Student: The target is the DNA binding protein Tfx C-terminal domain-containing protein from Halobacteria, possibly just one domain of it: MSRANVSSVEASARDNVERAKETVAFAEALSAPVRVEIPAGTDLYDAPQRVYDACDEAGVKVSQTAPDLMKTIGERAGDAVYGREVRERLLVTVAADGRIRVR

The starting nanobody, numbered sequentially along its chain, is: QVQLVQSGGGLVQAGGSLRLSCAASVRFSDIFDMGWYRQAPGKQRELVADINFKGRTKYADSGKGRFTISRDNAKNTVYLQMNRLKPEDTAVYYCHALLFESPDAEAWGQGTQVTVSS

Tutor: All structures and outcomes here are computed predictions, not measurements, and real binding may differ.

Student: Would Leu98Tyr, in the binder's CDR3, make a stronger or a weaker candidate?

Tutor: Much weaker, the prediction says. Leu98 rests against the target's Tyr45, but with tyrosine there is no reliable placement of the binder. The larger ring may not fit. The starting sequence remains the working design.

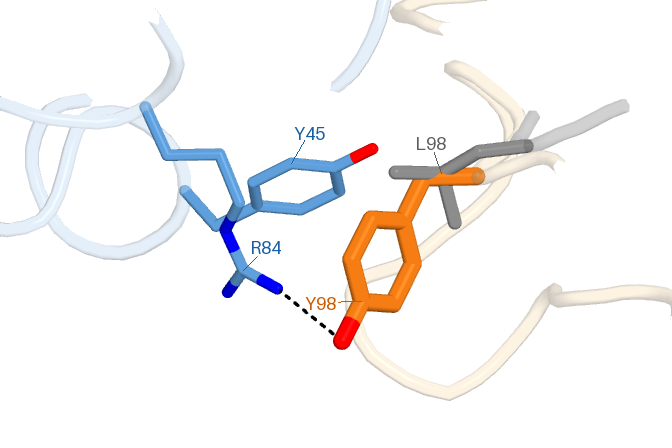
Leu98Tyr near the target's Tyr45 and Arg84, with the old side chain gray, the new one orange and target residues blue. Here and below, any dashes link polar atoms that lie close in one sampled model; a bond that most other predictions lack is treated as absent in the text.

Student: How does Phe32Leu, in CDR1, change predicted binding?

Tutor: It boosts it greatly. Phenylalanine contacts the target's Leu44, Tyr45, Met70, Gly83 and Arg84, while leucine keeps only Tyr45, Gly83 and Arg84. The binder's Lys54 loses its hydrogen bond to the target's Val81, but its Asp50 now lies against the target's Tyr82 and hydrogen-bonds to it. The smaller side chain probably lets the binder settle against that loop. This becomes the working design.

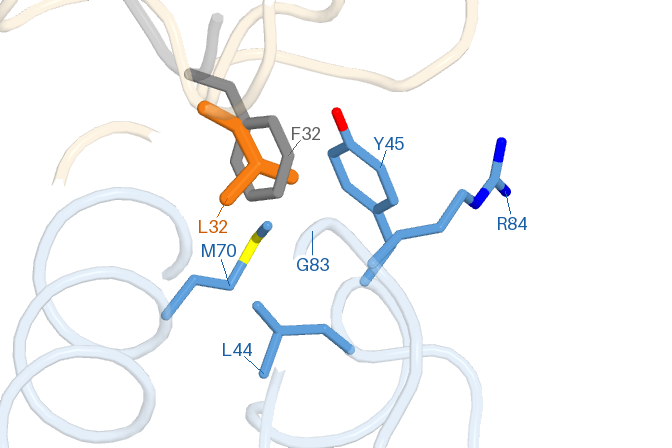
Phe32Leu with the target's Leu44, Tyr45, Met70, Gly83 and Arg84.

Student: Say we put Ser102Gly into CDR3. Gain, loss, or no real change?

Tutor: A large predicted loss, so we keep serine. It only grazes the target's Tyr45, and glycine makes no lasting contact. The binder's Leu32 shifts from Tyr45 to the target's Leu44, and its Arg56 leaves the target's Tyr82. Glycine's flexibility may loosen CDR3 and unsettle the wider fit.

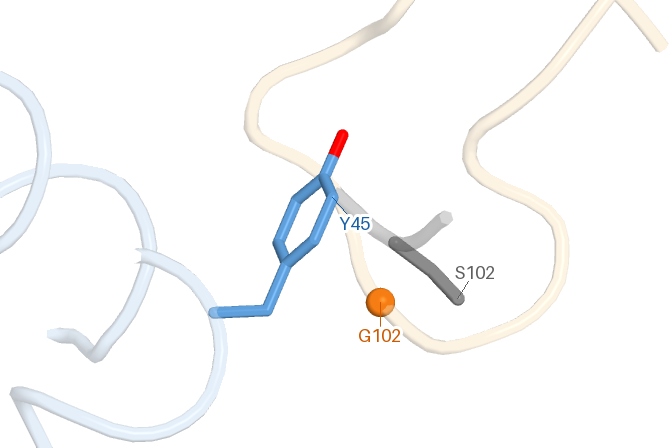
Ser102Gly beside the target's Tyr45.

Student: Is Asp33Gln, in CDR1, stronger or weaker?

Tutor: Stronger, by the prediction, and it joins the working design. Aspartate sits against the target's Gly83, whereas glutamine just brushes Tyr82 and Gly83. Those contacts don't explain the gain, though a neutral side chain may be easier to bury there than a charged one.

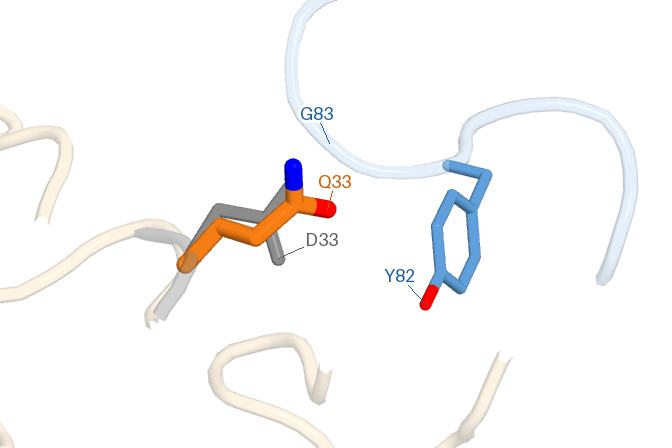
Asp33Gln with the target's Tyr82 and Gly83.

Student: What does Thr57Asp, in CDR2, do to binding?

Tutor: It leaves predicted binding about as is. Both residues only skim the target's Tyr82, so the added charge probably has little to act on. Threonine stays.

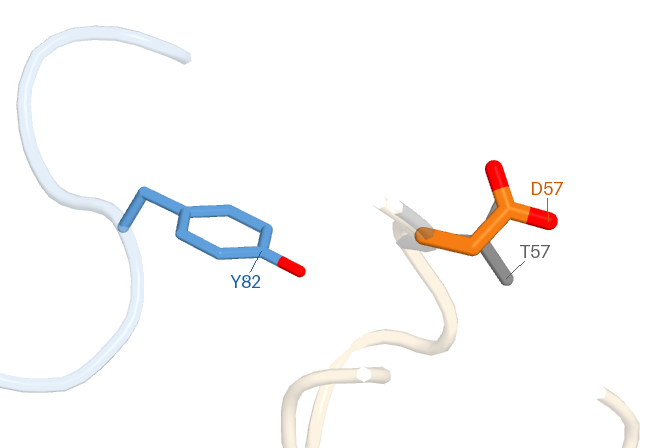
Thr57Asp near the target's Tyr82.

Student: Suppose we make Lys58Glu, also in CDR2. Gain, loss, or neither?

Tutor: A predicted gain. Both residues lie against the target's Tyr82 and make a backbone hydrogen bond with it. But lysine puts a positive charge near the target's Arg87, while glutamate forms a salt bridge with it, likely turning repulsion into attraction. The binder's Gln33 also settles onto the target's Gly83. The working design now carries Leu32, Gln33 and Glu58.

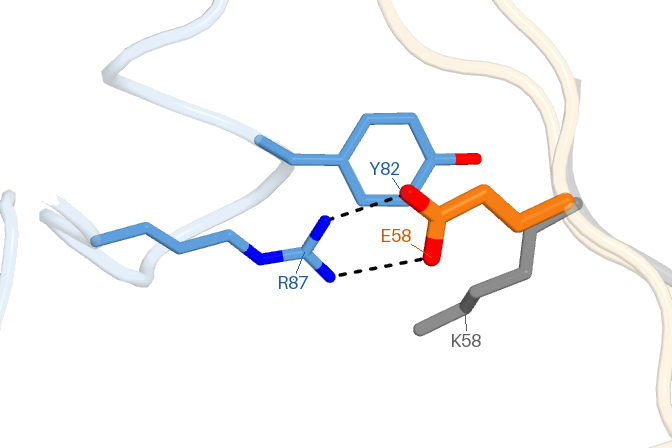
Lys58Glu with the target's Tyr82 and Arg87.

Student: Would Lys54Leu, in CDR2, be a stronger or a weaker candidate?

Tutor: Neither; it is predicted to be about equivalent. Lysine hydrogen-bonds to the backbone of the target's Gly74 and Gly78, while leucine leans on Glu75 instead. The new contact may offset the lost bonds, or those bonds may be worth little. We keep lysine.

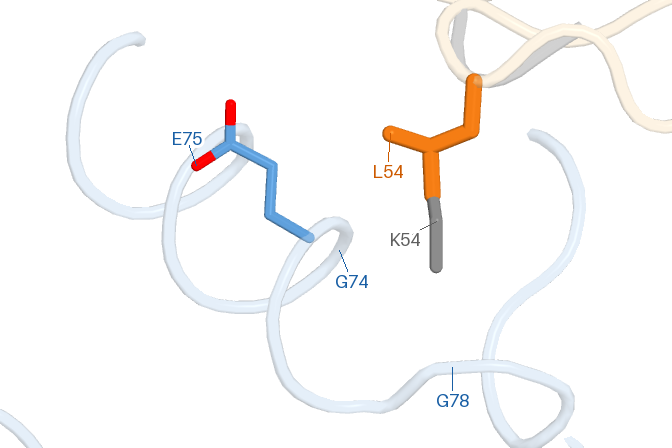
Lys54Leu with the target's Gly74, Glu75 and Gly78.

Student: Briefly, how does Asn52Leu, in the same loop, change binding?

Tutor: It sharply erodes predicted binding, so asparagine stays. Asparagine rests on the target's Tyr82, and leucine reaches Gly83 as well. Meanwhile the binder's Gln33 loses Gly83, its Asp50 loses the backbone hydrogen bond with Tyr82, and its Phe53 comes off the target's Gly74. Leucine seems to make its extra contact by crowding its neighbours.

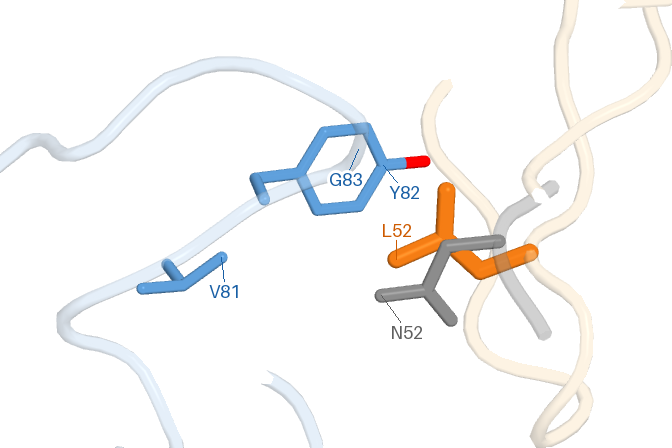
Asn52Leu with the target's Val81, Tyr82 and Gly83.

Student: Say we make Leu32Phe in the current working design. Gain, loss, or no real change?

Tutor: A large predicted loss. Leucine here touches the target's Leu44, Tyr45, Gly83 and Arg84, and phenylalanine trades Leu44 and Tyr45 for Met70. The binder's Glu58 gains a hydrogen bond to the target's Tyr82, and its Leu98 meets Tyr45. However, its Gln33 loses Gly83 and its Asp50 no longer hydrogen-bonds to Tyr82. As before, those Asp50 bonds accompany leucine, suggesting that the ring obstructs them. Leucine stays.

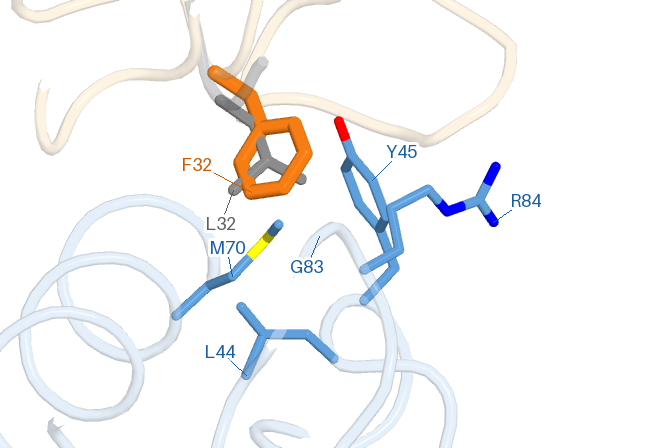
Leu32Phe with the target's Leu44, Tyr45, Met70, Gly83 and Arg84.

Student: Is the Phe53Trp candidate, in CDR2, stronger or weaker?

Tutor: Weaker, as modelled, so we keep phenylalanine. Either ring lies over Gly74 and Glu75 in a target helix, where glycine leaves room for a flat side chain. Tryptophan adds no partner, and the binder's Leu32 loses the target's Arg84, perhaps because the extra bulk shifts the binder.

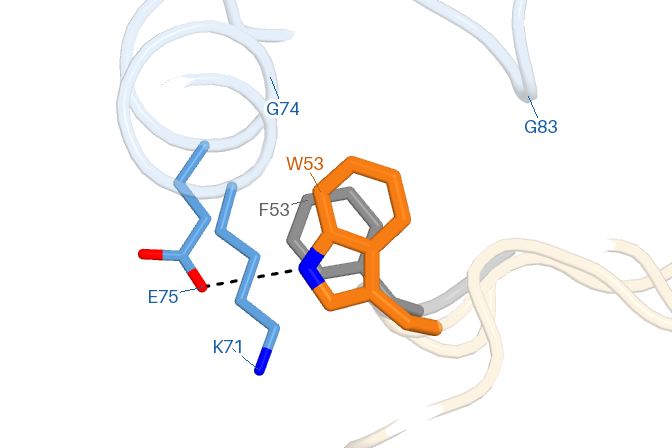
Phe53Trp with the target's Lys71, Gly74, Glu75 and Gly83.

Student: How does Phe100Pro, in CDR3, affect binding?

Tutor: It is expected to erode it severely. Phenylalanine covers the target's Pro67, Met70 and Lys71, and proline misses Met70. The binder's Leu32 also loses the target's Gly83 and Arg84, although its Gln33 and Leu98 find new contacts on that loop. Proline probably covers this greasy helical patch less well and may bend CDR3. Phenylalanine stays.

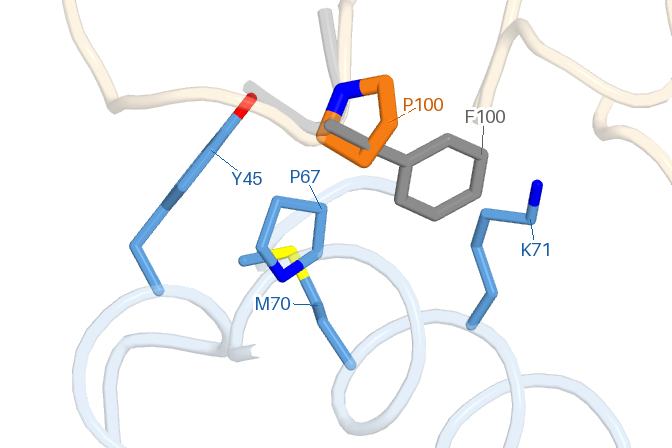
Phe100Pro with the target's Tyr45, Pro67, Met70 and Lys71.

Student: With Asp50Trp, at the start of CDR2, is it gain, loss, or no real change?

Tutor: A large predicted loss, and aspartate stays. Tryptophan touches the target's Tyr82 and Gly83 but gives up aspartate's hydrogen bonds with Tyr82. The binder's Glu58 gains one there, yet its Leu32 and Gln33 lose Gly83 and its Asn52 loses Tyr82. The big ring appears to disrupt a close polar fit.

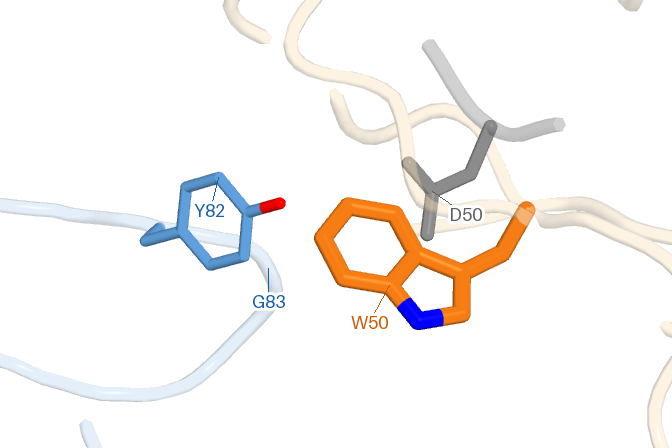
Asp50Trp with the target's Tyr82 and Gly83.

Student: Would Leu98Pro, in CDR3, be stronger or weaker?

Tutor: Far weaker, according to the prediction. Leu98 now sits against the target's Arg84, and with proline the binder has no convincing position. Proline may distort the backbone at the loop's base. Together with the tyrosine result, this suggests that both size and backbone shape matter here, so we keep leucine.

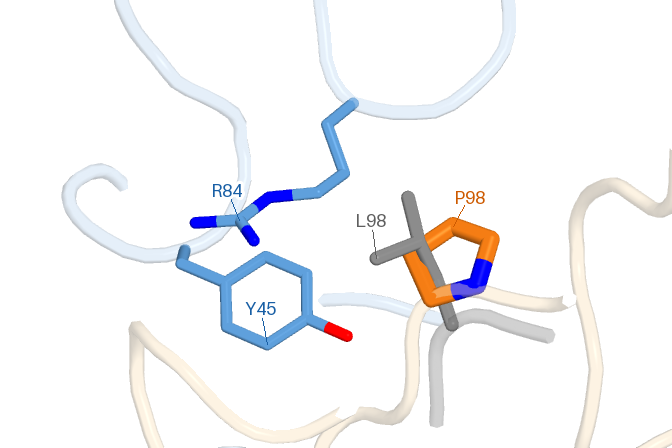
Leu98Pro near the target's Tyr45 and Arg84.

Student: What does Phe53Pro, in CDR2, do to binding?

Tutor: It erodes predicted binding. Phenylalanine covers the target's Gly74 and Glu75, while proline holds no stable contact. The binder's Lys54 loses its hydrogen bond to the target's Gly78, though its Gln33 gains contact with the target's Tyr82. Phenylalanine stays, apparently a better fit than either proline or tryptophan.

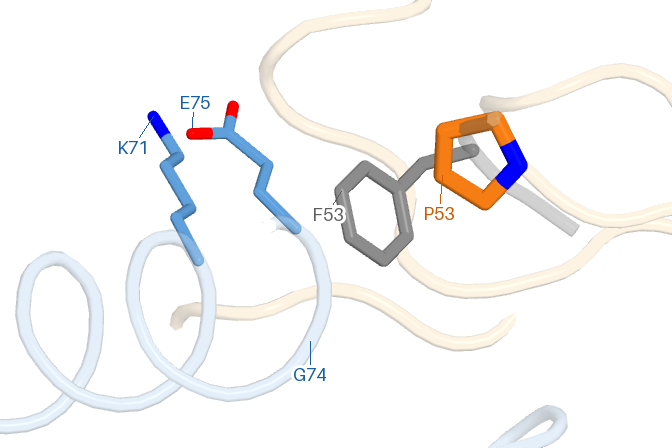
Phe53Pro with the target's Lys71, Gly74 and Glu75.

Student: Say we introduce Thr57Ile in CDR2. Gain, loss, or neither?

Tutor: No real change is predicted, and threonine stays. Isoleucine likewise only grazes the target's Tyr82. With polar, acidic and hydrophobic residues faring alike, this side chain probably contributes little.

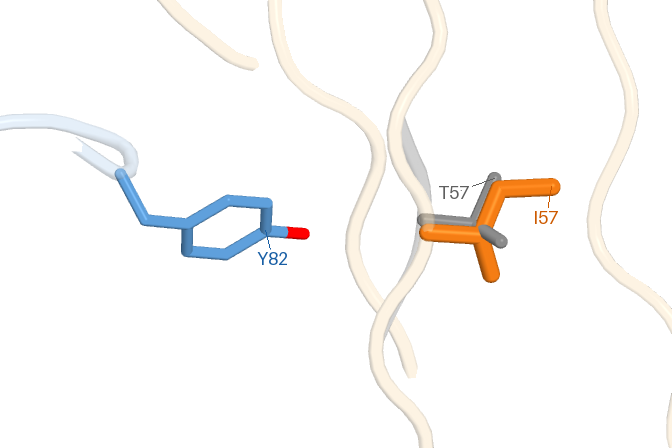
Thr57Ile near the target's Tyr82.

Student: Would Glu58Arg, next door, be a stronger or a weaker candidate?

Tutor: Weaker, the prediction suggests. Arginine keeps the contact and backbone hydrogen bond with the target's Tyr82, but replaces the salt bridge to Arg87 with a like charge. Lysine also trails glutamate, so charge is the likely reason. Glutamate stays.

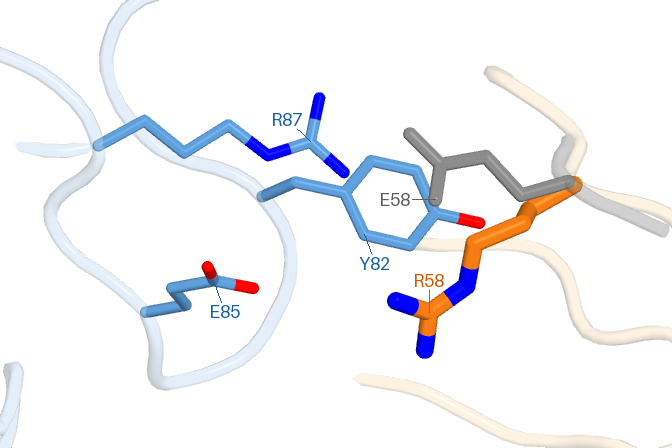
Glu58Arg with the target's Tyr82, Glu85 and Arg87.

Student: Which design is best overall?

Tutor: The working design with Phe32Leu, Asp33Gln and Lys58Glu, which is predicted to bind far better than the start, with a confidently modelled interface: QVQLVQSGGGLVQAGGSLRLSCAASVRFSDILQMGWYRQAPGKQRELVADINFKGRTEYADSGKGRFTISRDNAKNTVYLQMNRLKPEDTAVYYCHALLFESPDAEAWGQGTQVTVSS

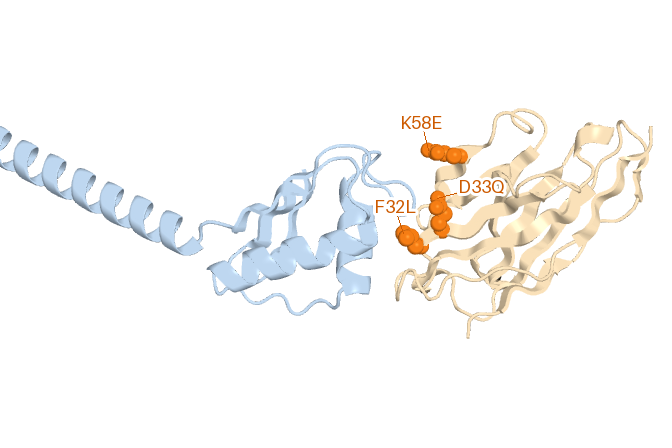
The final complex, with the target pale blue, the binder pale orange and side chains that differ from the start as orange spheres.

Student: So what does this target want from a binder?

Tutor: The predictions favor a close fit around the target's loop at Tyr82, Gly83 and Arg84. On the binder, that means leucine rather than phenylalanine at 32, glutamine rather than aspartate at 33, and small polar residues at 50 and 52. They also favor an acid at 58, facing the target's Arg87. The binder's Arg56 forms a salt bridge with the target's Asp79, though no candidate tests its worth.

Against the target's helices, they favor phenylalanine at binder position 53, over Gly74 and Glu75, and at 100, over Pro67, Met70 and Lys71. Leu98 and Ser102 are worth keeping in CDR3, while binder positions 54 and 57 tolerate the substitutions tried.

They disfavor larger rings at binder positions 32, 50, 53 and 98, leucine at 52, proline at 53, 98 or 100, glycine at 102, and positive charge at 58.